How does a small protein grip a surface that mixes exposed hydrocarbon with charges of both signs? That is the problem at this site on a PRC-barrel domain-containing protein from Gemmataceae. A proline, a valine and several tyrosines offer surface to cover, a loop offers backbone groups for hydrogen bonding, and glutamates and lysines lie close by. None of the binders here has been made or assayed, so every structure and outcome is a computed prediction.

The target sequence: MTSTILRAGALTALLFGTSVASAQPPAPSAAHDHNHYRAKQVIGTKILIAGDTTVGTVDDLVFDDAGNLEYLIVENGGKLFTVPFEAAKFNVEKKMAVLSLTAEQYKVIPTYTATTYPSFYTPTYRTETYKYYGVTPRELRRPGPPVIVRP

The starting minibinder, 67 residues long: MTLEEVLKDYSERQRRMIRKVYSQLDDDNKERALPGFKYYKENGLKIRDYLDFMYDQGLMDSIVLNQ

The binder meets the target mainly through its third and fourth helices. On the third, Asp28, Asn29 and Arg32 gather around target Thr111, while Pro35 and Tyr39 lie along a neighboring target helix. On the fourth, Tyr50, Phe53 and Met54 touch target Pro110, and Asp56 and Gln57 meet target Tyr125. Each variant is built from the best design so far, the incumbent, and compared with it. Substitutions always refer to the binder.

What does N29S/F53V/D56H do to the starting design? It ranks far worse, and no reliable bound structure emerges. In the starting design, binder Asn29 hydrogen bonds to the backbone of target Thr111, Asp56 touches target Thr124 and Tyr125, and Phe53 reaches across target Pro110, Glu128, Thr129 and Tyr132. Valine probably cannot fill the space of that ring, though any of the three substitutions could contribute.

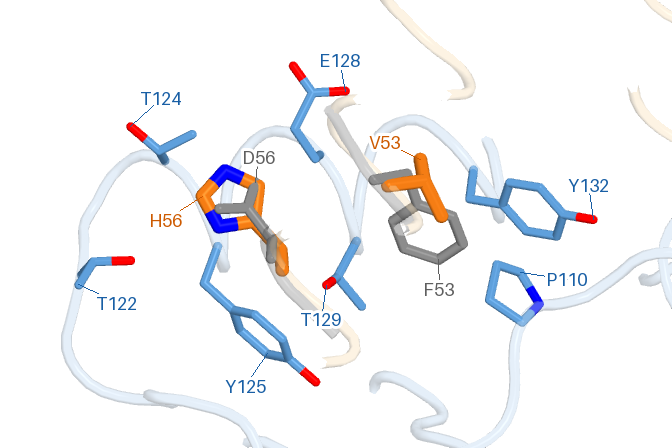
F53V and D56H near target Pro110, Tyr125 and Tyr132, with old side chains in gray, new ones in orange and target residues in blue. Here and below, any dashes link polar atoms that lie close in one sampled model; only those that persist from model to model count as bonds in the text.

How about G36Q/D56G/L59K? This set is computed to be strongly unfavorable, with no convincing placement on the target. Binder Gly36 only grazes target Val108, yet may lack room for glutamine. Lysine puts a charge where Leu59 touched target Pro110, and glycine at 56 removes a contacting side chain and may loosen the helix.

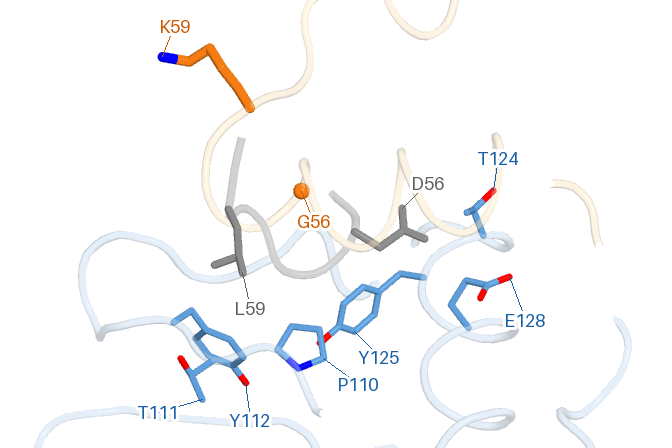
D56G and L59K beside target Pro110, Thr124 and Tyr125.

What happens with Y39L/D56A/Q57N? The variant ranks better and becomes the incumbent. Binder Leu39 keeps the tyrosine's contacts with target Glu104 and Gln105. Ala56 rests against target Tyr125 and Glu128, while Asn57 retains the hydrogen bond to Tyr125 and adds contact with target Pro110. Replacing an acid near Glu128 with helix-friendly alanine is chemically sensible, but its share of the gain cannot be separated from the others.

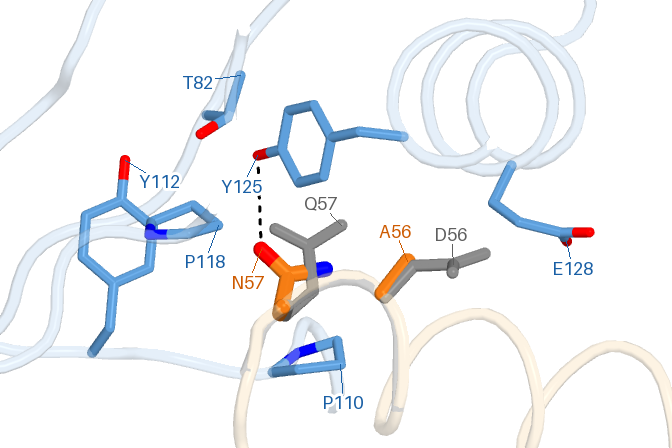
Q57N and D56A with target Pro110, Tyr125 and Glu128.

How does D28E/N29A/R32E fare? It ranks far worse, leaving the binding geometry unresolved. In the incumbent, binder Arg32 lies against target Val108 and hydrogen bonds to target Thr111 and the backbone of Ile109. Binder Asp28 and Asn29 also bond to Thr111. Neither alanine nor a charged glutamate has a side chain that donates hydrogen bonds, so this network probably comes apart.

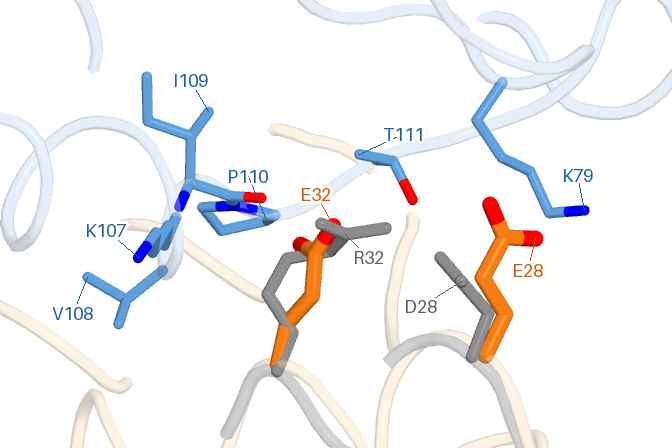
R32E and D28E near target Lys79, Ile109 and Thr111.

Where does G36I/M54F/A56G land? It ranks far worse than the incumbent, without a dependable model of the complex. Isoleucine adds bulk beside target Val108, and a rigid ring replaces the flexible methionine on target Pro110, so either could crowd the interface. Glycine also removes the methyl group with which binder Ala56 met target Tyr125 and Glu128.

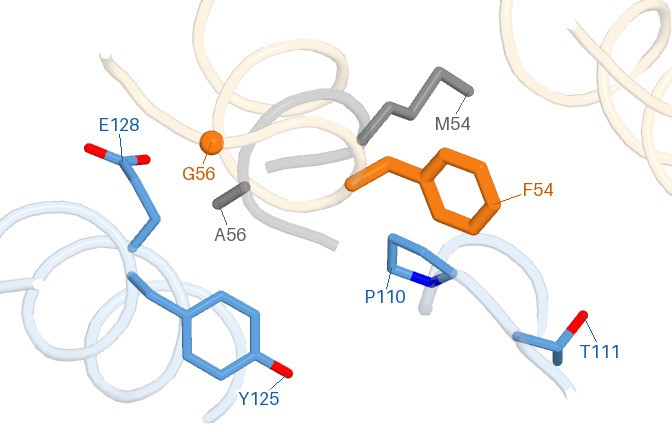
M54F and A56G alongside target Pro110, Tyr125 and Glu128.

What does R32A do alone? It is computed to be highly unfavorable, and the binder can no longer be placed with confidence. Here the responsibility is clear. Arginine supplies a long chain to lie against target Val108 and Thr111, tipped with hydrogen bond donors for the target loop. Alanine offers neither reach nor donors, which likely explains the loss.

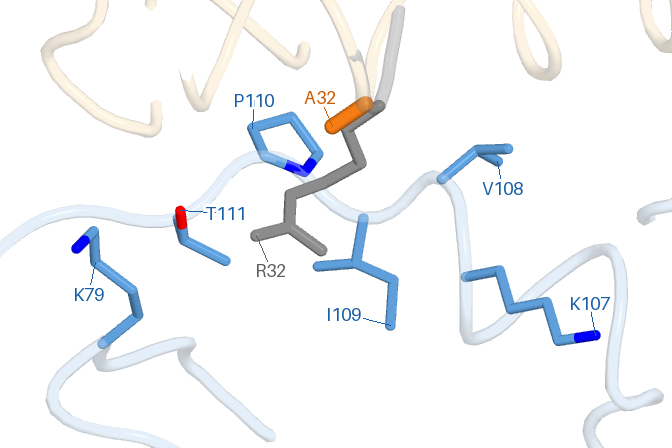
R32A facing target Val108, Ile109 and Thr111.

And in company, as R32A/Y40F/L45F? Again the variant ranks far worse and yields no trustworthy complex. In the incumbent, binder Tyr40 only brushes target Tyr132, and Leu45, in a loop, has no consistent contact. Losing the arginine's hold on the target loop is probably enough to account for the result, and the phenylalanines do not compensate.

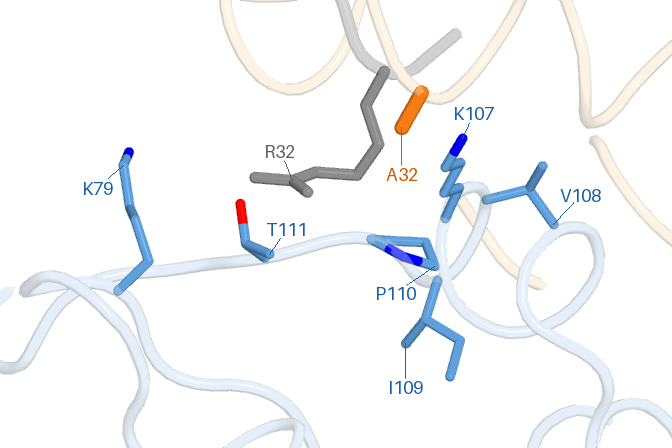
R32A with target Lys79 and the stretch from Lys107 to Thr111.

What comes of D28P/L39V/Y50L? The computed effect is very unfavorable, and the bound arrangement is uncertain. Proline gives up the hydrogen bond from binder Asp28 to target Thr111, while leucine lacks the hydroxyl of Tyr50, which bonded to the backbone of target Val108. Valine at 39 also has less reach toward target Glu104 and Gln105. Each is a plausible cost.

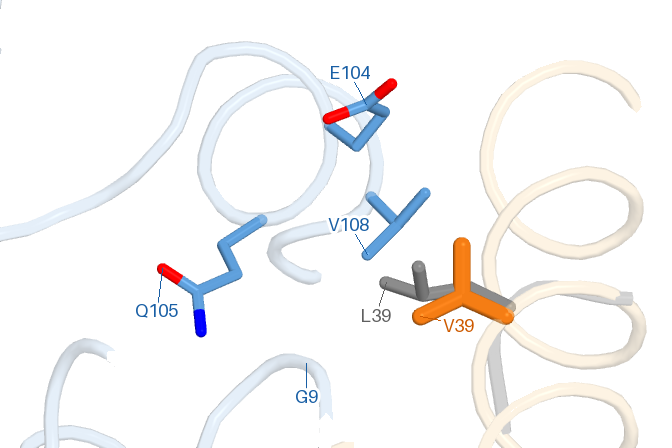
L39V next to target Glu104, Gln105 and Val108.

How does R32K/Y50T/F53L turn out? It ranks far worse, with no settled position on the target. Each replacement keeps something of the original: a charge, a hydroxyl or a nonpolar surface. Yet lysine has fewer donors than arginine for target Ile109 and Thr111, threonine is probably too short to reach the backbone of target Val108, and leucine lacks the flat ring that spans target Pro110 and Tyr132. Shape seems to matter as well as chemical class, though the three effects cannot be separated.

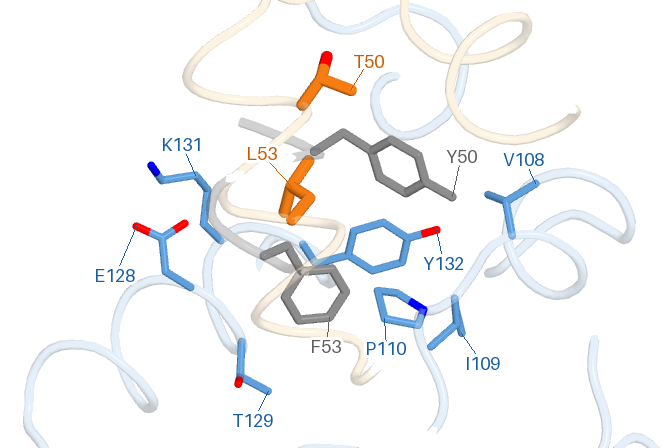
F53L and Y50T near target Val108, Pro110 and Tyr132.

What does the charge reversal D52R bring? It is computed to be favorable and is carried forward. Binder Asp52, on the fourth helix, sits close to target Glu128, acid against acid. Arg52 instead lies against that glutamate and forms a salt bridge with it. The arginine is also near the like charge of target Lys131, but the trade appears worthwhile.

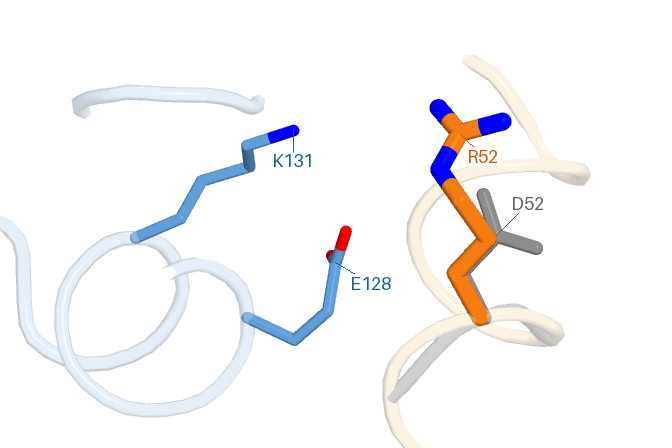
D52R with target Glu128 and Lys131.

How does L39Y/Y55F/A56R compare with this incumbent? It ranks far worse. Binder Tyr39 touches target Glu104 and Gln105 just as leucine does, and position 55 stays out of contact. Arg56 meets target Thr124 and Tyr125, whereas alanine meets Tyr125 and Glu128. A long side chain may suit that spot poorly, but binder Met54 and Asn57 actually gain packing, so the contacts do not explain so large a drop.

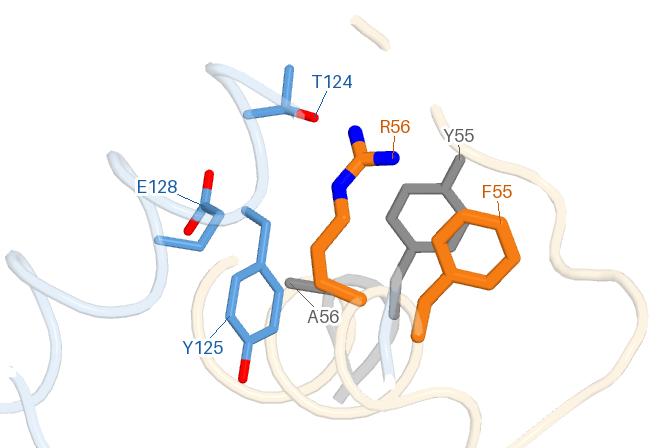
A56R and Y55F near target Thr124, Tyr125 and Glu128.

Where does E42R/N43K/I63S stand? It ranks better, and all three substitutions join the incumbent. None of the original residues has a persistent target contact, but binder Arg42, on the third helix, now forms a salt bridge with target Glu104. Lys43 and Ser63 remain unengaged. The new charge pair is the likeliest source of the gain, although it is not tested alone.

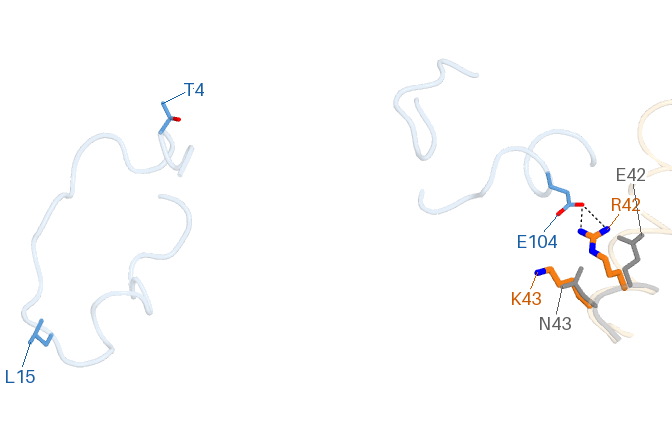
N43K and E42R with target Thr4, Leu15 and Glu104.

What is the effect of R13K/L59N/M60Y? It is computed to be about neutral, so the incumbent stays. Binder positions 13 and 60 make no lasting target contact before or after. Asn59 gives up leucine's contact with target Pro110. Meanwhile, binder Arg32 trades a hydrogen bond to the backbone of target Lys107 for one to Thr111, and binder Tyr50 and Phe53 gain packing against target Val108 and Ile109, respectively. These shifts may offset the lost leucine.

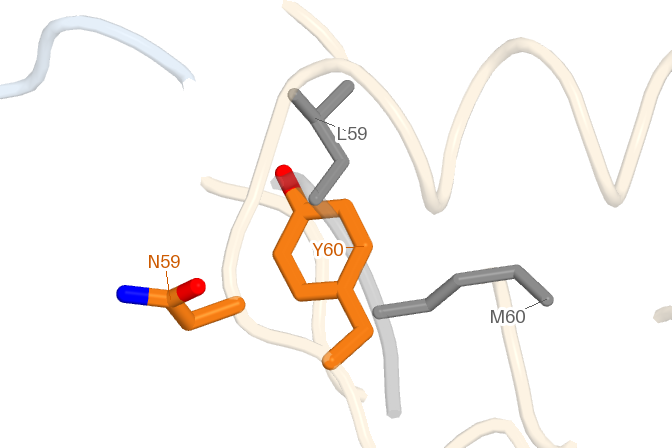
L59N and M60Y, with no target residue near enough to be drawn.

What about L39T/F53E/N57I? This variant ranks far worse and has no credible bound model. Glutamate replaces the ring of binder Phe53 with a negative charge beside target Glu128, which probably costs packing and adds repulsion. Isoleucine cannot keep the side-chain hydrogen bond from Asn57 to target Tyr125, and threonine offers target Glu104 less surface than Leu39. All three may contribute.

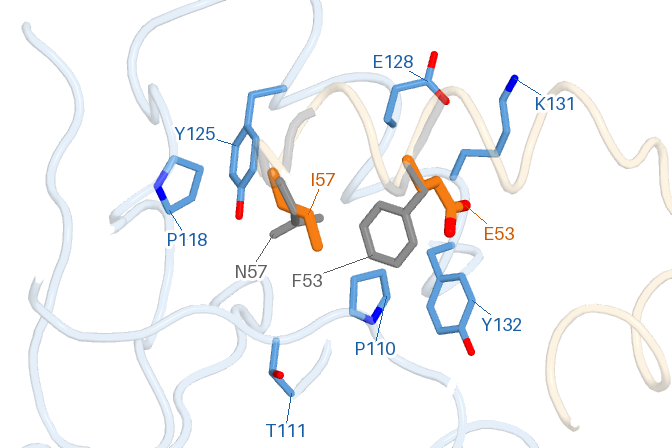
F53E and N57I near target Pro110, Tyr125, Glu128 and Tyr132.

How does the single substitution Y10F rank? About the same, and it is not kept. Binder Tyr10 sits in a loop with no regular target contact, and phenylalanine makes none either. Removing the hydroxyl appears to matter little to the interface.

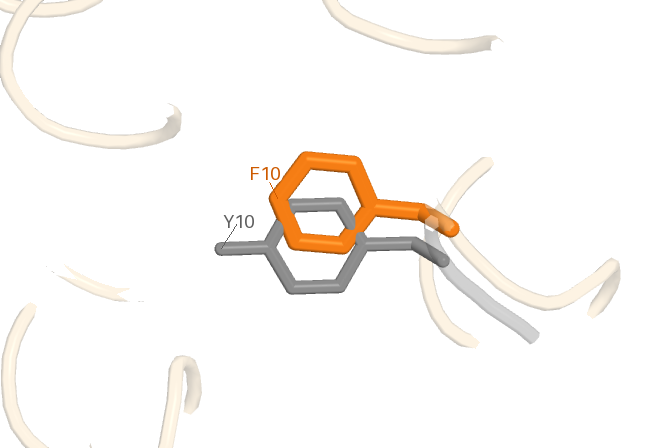
Y10F, with no target residue within drawing distance.

What follows from R42E/Y55K/N57Q? The combination is computed to be unfavorable. Binder Glu42 replaces the salt bridge to target Glu104 with a pair of like charges, the most obvious liability. Lys55 stays off the target, and Gln57 keeps both the contact with target Pro110 and the hydrogen bond to Tyr125. Binder Arg32 gains some packing but loses its bond to the backbone of target Lys107. The result supports a positive charge at 42 without isolating it.

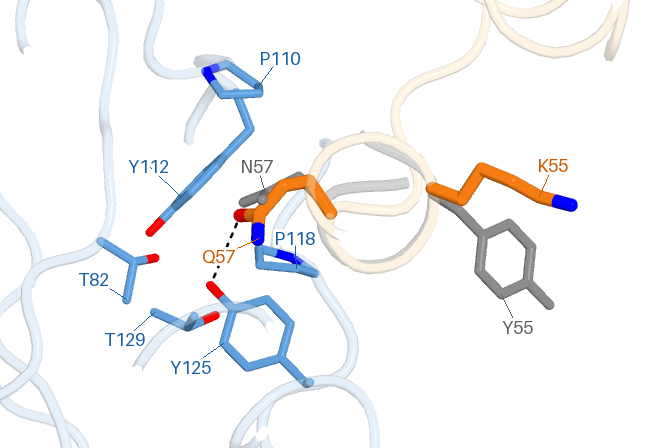
N57Q and Y55K with target Pro110, Tyr112 and Tyr125.

And R42N/D49E/N57Y? It ranks far worse. Two salt bridges disappear: binder Asn42 no longer engages target Glu104, and Glu49, despite keeping aspartate's charge, leaves target Lys131 and only skims Glu128. Tyr57 lies against target Pro110 and Tyr125 but hydrogen bonds to Thr129 instead of Tyr125. Its bulk may disturb its neighbors, since binder Phe53 loses contact with target Thr129 and Ala56 shifts from target Tyr125 to Thr124.

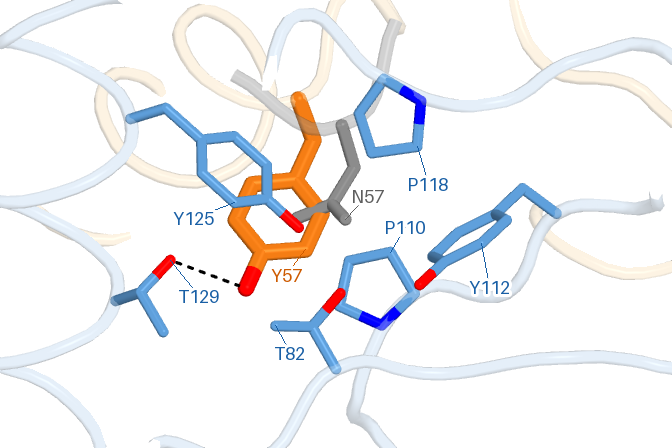
N57Y among target Pro110, Tyr125 and Thr129.

How does L39Y/A56P/N66D compare? It ranks worse. Binder Tyr39 adds target Gln105 to its contact with Glu104, and position 66, on the fifth helix, stays clear of the target. Pro56 loses alanine's contacts with target Tyr125 and Glu128. Proline tends to distort helices, which could explain why binder Asn57 also loses its hydrogen bond to Tyr125, and why both it and Leu59 leave target Pro110.

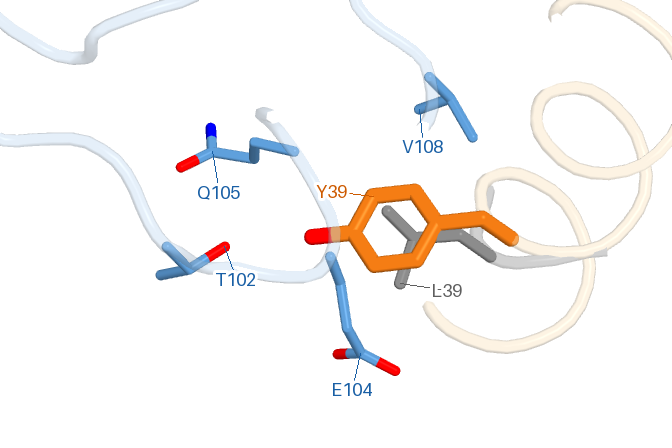
L39Y beside target Glu104, Gln105 and Val108.

The best design overall carries Y39L/E42R/N43K/D52R/D56A/Q57N/I63S. It ranks far better than the start, and its interface is predicted with confidence.

Its sequence: MTLEEVLKDYSERQRRMIRKVYSQLDDDNKERALPGFKLYKRKGLKIRDYLRFMYANGLMDSSVLNQ

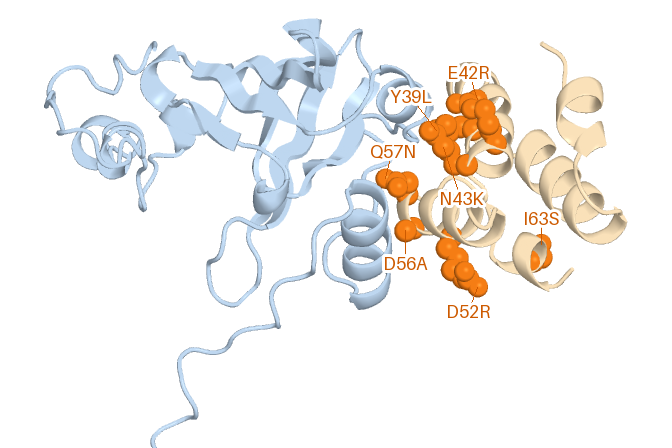
The whole final complex, with the target in pale blue, the binder in pale orange and the side chains that differ from the start as orange spheres.

So what does this target want from a binder? The predictions favor arginine at binder position 32, where it lies along target Val108 and Thr111 and donates a hydrogen bond to the nearby backbone. They also favor keeping Phe53 across target Pro110, Glu128, Thr129 and Tyr132, Tyr50 bonded to the backbone of target Val108, and Asp28 and Asn29 bonded to target Thr111. The case for those four is less direct, since each is only changed alongside other residues.

Around that center, the predictions favor complementary charges: binder Arg42 for target Glu104, Arg52 for target Glu128 and Asp49 for target Lys131. The better designs also combine leucine at 39, against target Glu104, with a small alanine at 56 and a hydrogen bonding asparagine at 57, both facing target Tyr125. They point away from acids beside the target's glutamates, shortened side chains at 32, 50 and 53, added bulk at 36, and glycine, proline or a large side chain at 56, though most of those warnings come from substitutions made in combination.